# Mutating a minibinder against a cricket chemosensory protein

An arginine on one helix of the chemosensory protein from Gryllus longicercus offers a binder two things: a charged tip to pair with and a long stem to lean against. A 71-residue minibinder lays its second and third helices across the site that contains it. All structures and binding effects described here are computed, not measured.

Target sequence: MKTLVFLCLAVATVMAVEKYPDQWDNYPIDDVLKNDRILVVYIKCSLQDTPCSNKEAERLRQYLPEAIRTGCERCTDKQKELARYVIRFLREHKPQEWASIVSKYDPTGELRAKYEHFLKA

Starting binder: GVSPEEAYRIIKTELEENKDDMDPNDLRNLRALLRYYEANVDSEDAESNLFFTYRLVMQAVEEVREAKAAQ

Co-folded model of the target and the binder:
Amino acid sequence: MKTLVFLCLAVATVMAVEKYPDQWDNYPIDDVLKNDRILVVYIKCSLQDTPCSNKEAERLRQYLPEAIRTGCERCTDKQKELARYVIRFLREHKPQEWASIVSKYDPTGELRAKYEHFLKA
Amino acid sequence: GVSPEEAYRIIKTELEENKDDMDPNDLRNLRALLRYYEANVDSEDAESNLFFTYRLVMQAVEEVREAKAAQ
């Protein structure tokens, strides 16, 4: 009886994954992507190692390596769809900037299969 | 510097006063950023988001002033 209770508690704790802030589910992504004044701030922040002018963008940059490494495990379903939309938009409309981002976060190219799979799901 | 309350008031005033001269896309997109701030005032990033919007609005307004001066 005690052994079964411990197993149930262990299963329950393994099921919980802390998600990124849910306020990002409602981020005005279209307004950002389609406005070069705004978009350039986020692209520059993602490519630099120095502090960004926007703390939320800086926090987003901080999470990028983990999100890429884990296949966006800590993302909500809405955040995953936002991320796919952003990636598709950048590849189509900002290909040089996309190439720079890939060069920084996947310099060896070994993560390509993982993020291509993420885009299809 | 500018307080958060003052920054908020300036954003609202400048967007309204310049609405007819500003790029319509800028007006729409910057208002969307302000609404995002308003919806998330309790977040730890709220003040940073407010000043981010403020700087972008001031940049856009300065471009309006420069365009008028070049007439």

That arginine is the target's R37. Each design mutates the incumbent, meaning the best binder so far.

1. Modeling suggests that with S48E/F52H the binder loses much of its affinity. On binder helix 3, S48 hydrogen-bonds to the backbone of target K55, while F52 rests against target V41, Y42 and N54. The mutant cannot be placed reliably on the target. Either the bulkier, charged glutamate or the more polar ring could be responsible.

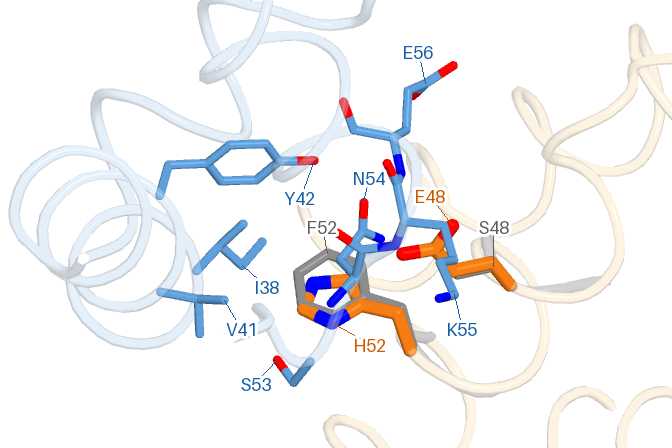
S48E/F52H laid onto the incumbent's pose near target V41, Y42, N54 and K55, with old side chains gray, new ones orange and target residues blue. These views use one predicted model apiece and draw its polar contacts as dashes; the description keeps to bonds found in a majority of the models.

2. For binding to the target, Y36I is predicted to be highly detrimental. Y36, on binder helix 2, lies against target N26, Y27 and P28 and hydrogen-bonds to target E56. No dependable pose emerges with isoleucine, which presumably cannot replace either the broad ring or its hydroxyl.

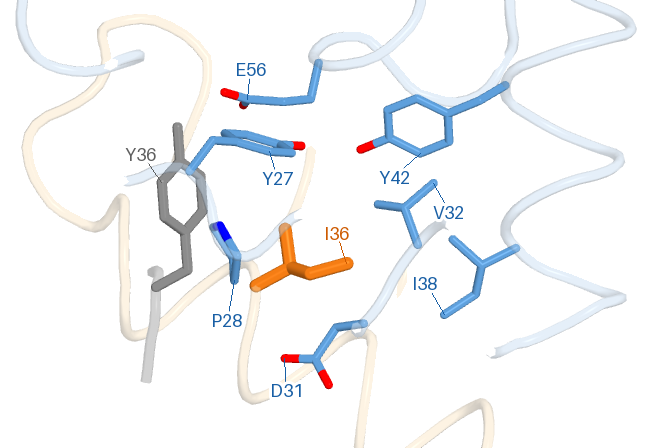
Y36I beside target Y27, P28 and E56.

3. Incorporating Y36R is expected to reduce affinity sharply. Arginine could in principle pair with target E56, but the model finds no convincing arrangement. Length and hydrogen bonding seem a poor substitute for a ring against target Y27 and P28.

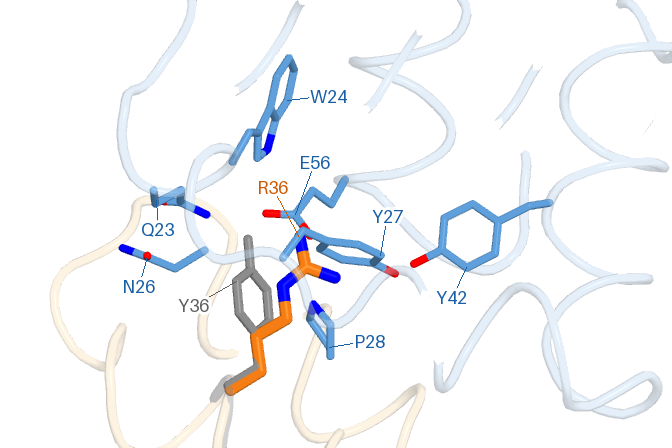
Y36R laid onto the incumbent's pose near target Y27, P28 and E56.

4. When E44Q is examined for binding, the computed result is rough parity with the incumbent. This binder loop residue gives up its salt bridge to target R59 but still leans on that side chain, so the charge pair appears dispensable. The mutation is not kept.

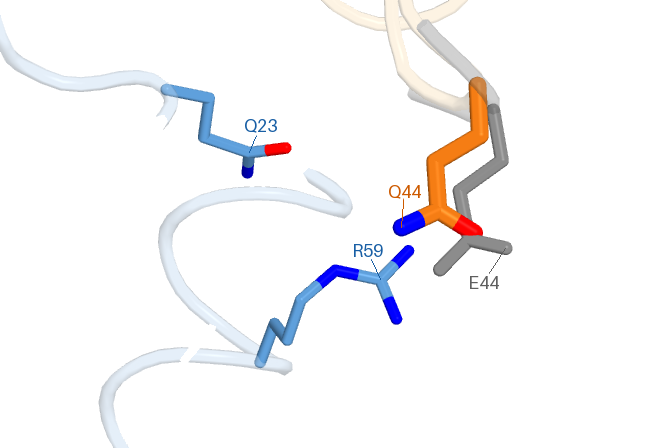
E44Q beside target Q23 and R59.

5. The sequence containing D26Y is predicted to bind far more loosely. D26, on binder helix 2, hydrogen-bonds to target N35 and forms a salt bridge with target R37. Tyrosine touches both, along with target I38, but makes neither bond. Binder N40 gains contact with target Q23, while binder L33, F52 and L56 lose contact with target I38, Y42 and R37, respectively. The ring may unsettle the wider fit as well as removing a polar anchor.

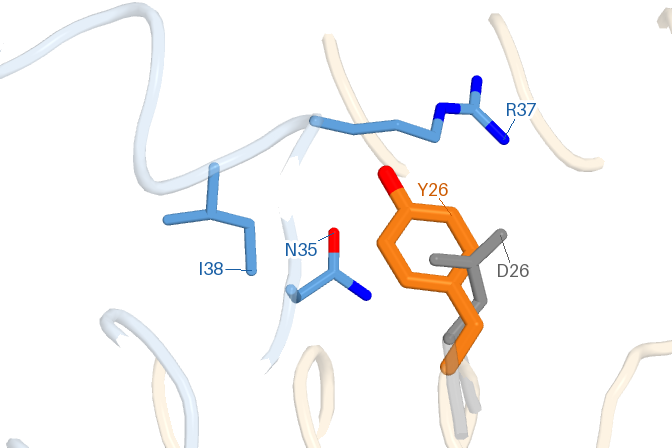
D26Y beside target N35, R37 and I38.

6. Modeling points to a large loss of affinity with N29Q/F52K. N29, on binder helix 2, hydrogen-bonds to target D31 and N35, and the mutant's placement is too uncertain to show what glutamine does. Putting lysine's charge beside target V41 and Y42 is plausibly costly, though the two effects cannot be separated.

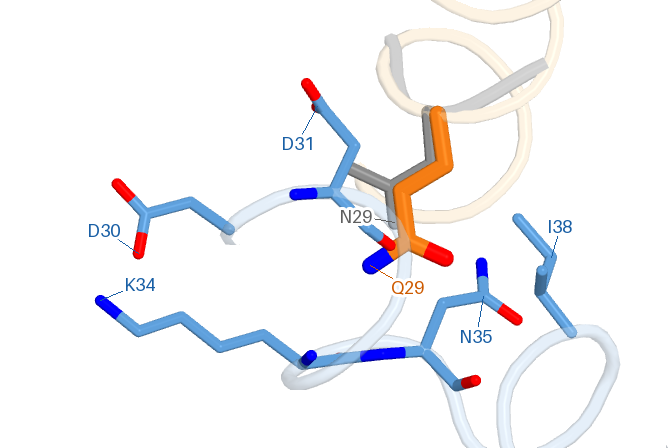
N29Q laid onto the incumbent's pose near target D31 and N35.

7. For predicted binding, Q59E is about neutral. On binder helix 3, a hydrogen bond to target R37 becomes a salt bridge, and the packing persists. Binder D26 and E63 already pair with that arginine, so a third acid may add little. The incumbent stays.

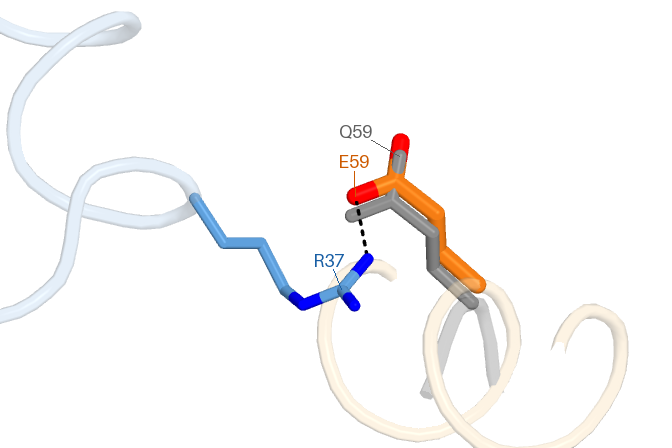
Q59E beside target R37.

8. Introducing A60I is expected to reduce affinity. A60, on binder helix 3, only grazes target R37. Isoleucine makes fuller contact, but binder Q59 loses both its hydrogen bond and its packing with the arginine. The added bulk apparently comes at a neighbor's expense.

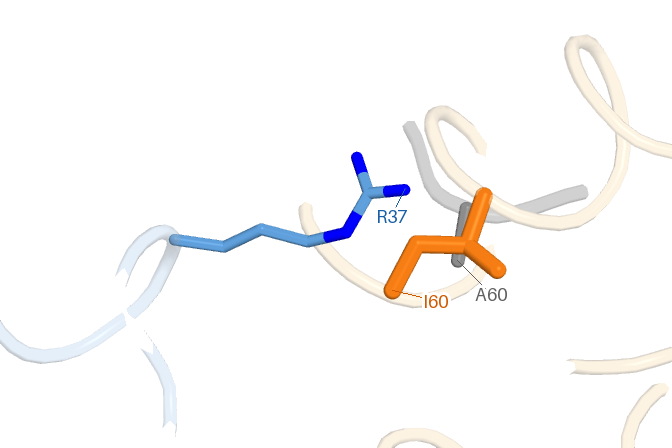
A60I beside target R37.

9. For S43H/Q59Y, the computed result is a loss relative to the incumbent. Binder S43, in a loop, hydrogen-bonds to target Q23, as binder Q59 does to target R37. Both new rings touch the same partners without those bonds, and a new contact between binder L56 and target I38 seems not to compensate.

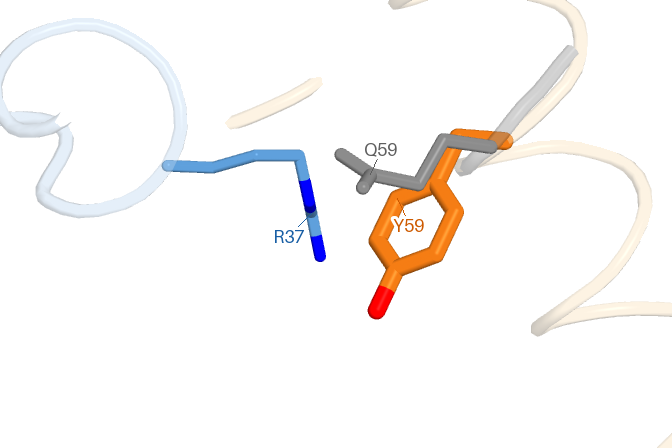
Q59Y beside target R37.

10. The design containing S48G is modeled as binding much more weakly. Serine nestles against target K55 and bonds to its backbone, whereas glycine scarcely reaches it. Glycine may also loosen binder helix 3, since it favors a flexible backbone.

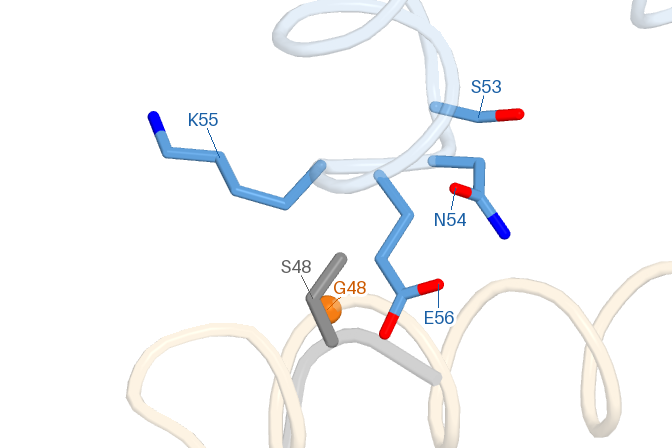
S48G beside target S53, N54, K55 and E56.

11. Modeling suggests that D26Q/E44Y costs the binder a great deal of affinity. The acids that pair with target R37 and R59 are both removed, and no trustworthy pose results. The earlier single mutations cast more suspicion on losing D26, but this design does not isolate it.

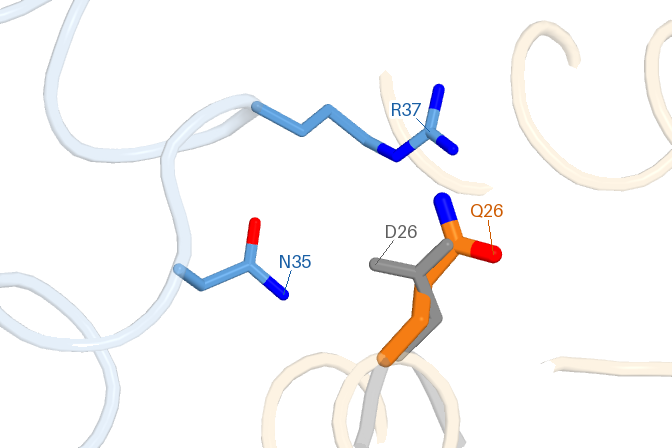
D26Q laid onto the incumbent's pose near target N35 and R37.

12. F52V is predicted to be very harmful to binding. Valine keeps the position hydrophobic but is probably too short to span target V41, Y42 and N54 as phenylalanine does. Its own contacts remain unresolved.

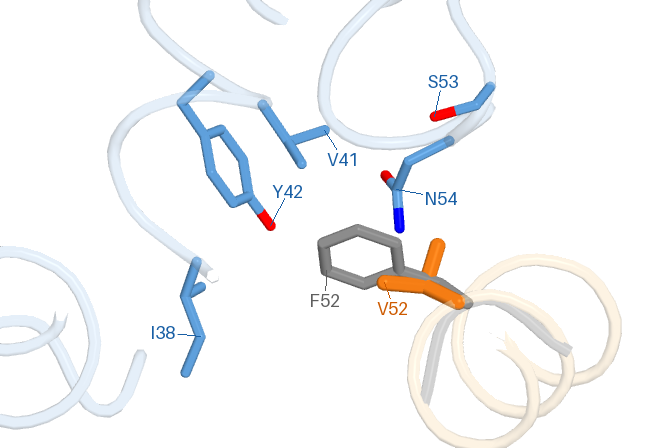
F52V laid onto the incumbent's pose near target V41, Y42 and N54.

13. Incorporating D45Y/E63D is expected to boost affinity. Both positions lie on binder helix 3. D45 forms a salt bridge with target R59 but sits close to the like charge of target E56. Tyrosine instead spreads across target Q23, K55, E56 and R59, while binder N49 loses its packing against E56. The shorter D63 preserves the salt bridge to target R37. Less repulsion and broader packing could explain the gain, although neither mutation is tested alone. Both carry forward in the new incumbent.

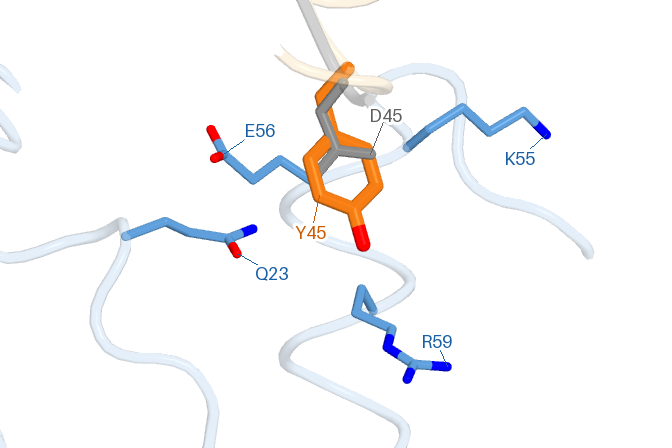
D45Y beside target Q23, K55, E56 and R59.

14. When N29H is examined for binding, the computed result is a gain over the incumbent. Histidine keeps the hydrogen bond to target D31, drops the one to target N35, and lies against both as well as target K34. Binder N25 gains hydrogen bonds with target K34 and N35, and binder Y36 gains one with target Q23, while binder Y36 and F52 lose contact with target N26 and I38, respectively. The ring may help helix 2 settle against the target. N29H is kept.

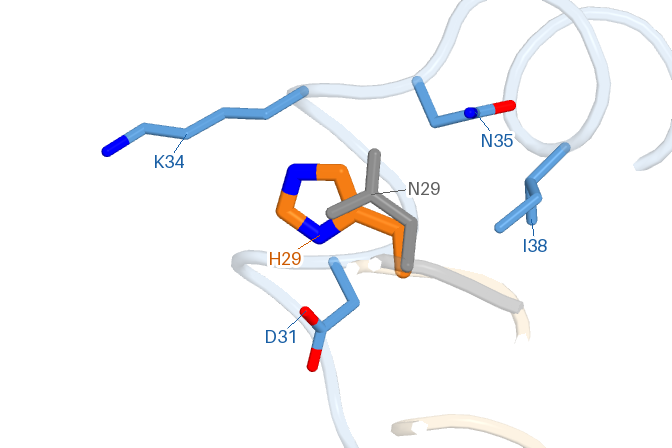
N29H beside target D31, K34, N35 and I38.

15. The sequence containing Y36N/L56Y is predicted to bind far less tightly. In the incumbent, Y36 bonds to target Q23 and E56 and covers target Y27 and P28, while L56 on helix 3 rests on target R37 and I38. The mutant has no reliable placement. Losing the ring at position 36 fits the earlier results, though crowding at position 56 may contribute.

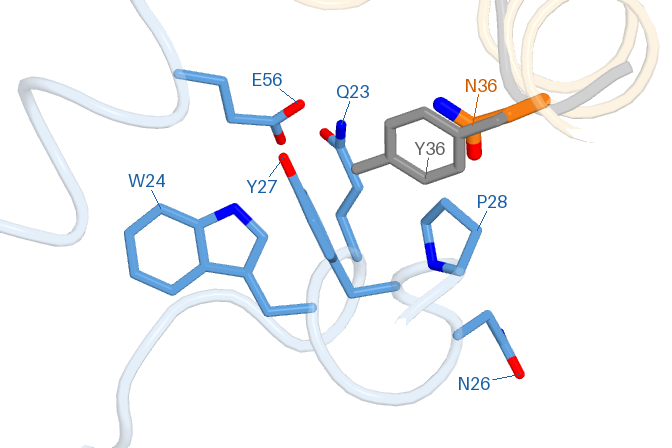
Y36N laid onto the incumbent's pose near target Q23, Y27, P28 and E56.

16. Modeling suggests that affinity falls steeply with N49Q. In the incumbent, N49 on helix 3 hydrogen-bonds to target N54 and E56. Glutamine merely brushes these and target Y27 and Y42. One extra methylene apparently moves the same amide out of bonding position.

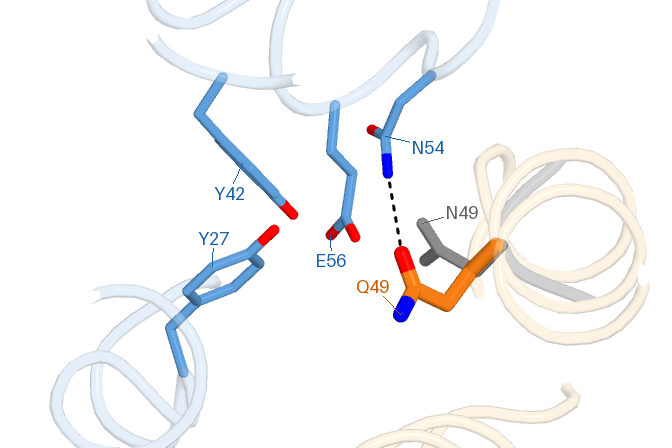
N49Q beside target Y27, Y42, N54 and E56.

The best binder overall is design 14, which carries N29H/D45Y/E63D and is predicted to bind far better than the starting sequence.

Final binder: GVSPEEAYRIIKTELEENKDDMDPNDLRHLRALLRYYEANVDSEYAESNLFFTYRLVMQAVEDVREAKAAQ

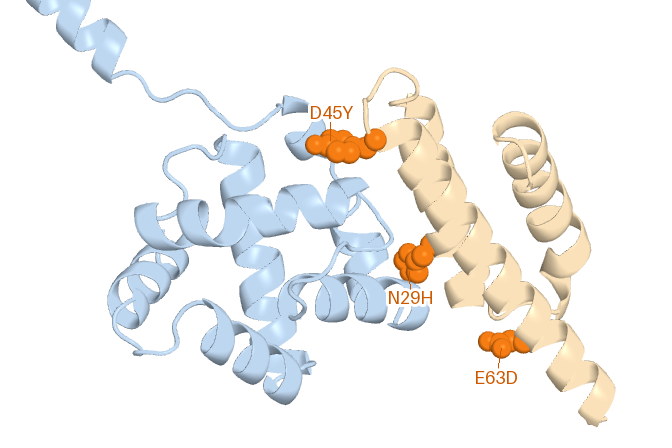
The final complex, with the target pale blue, the binder pale orange and the side chains of N29H/D45Y/E63D as orange spheres.

The predictions favor a binder with two aromatic anchors: Y36 against target Y27, P28 and E56, and F52 against target V41 and Y42. They also favor short polar side chains at three binder positions: D26 for target N35 and R37, S48 for the backbone of target K55, and N49 for target N54 and E56. Histidine is preferred at binder position 29, facing target D31 and K34. So is tyrosine at 45, near target E56, at least when accompanied by aspartate at 63.

Charge appears negotiable at binder positions 44 and 59. The predictions argue against replacing the aromatic anchors, trimming S48, lengthening N49, or crowding the target's R37 with bulky side chains that displace its polar partners.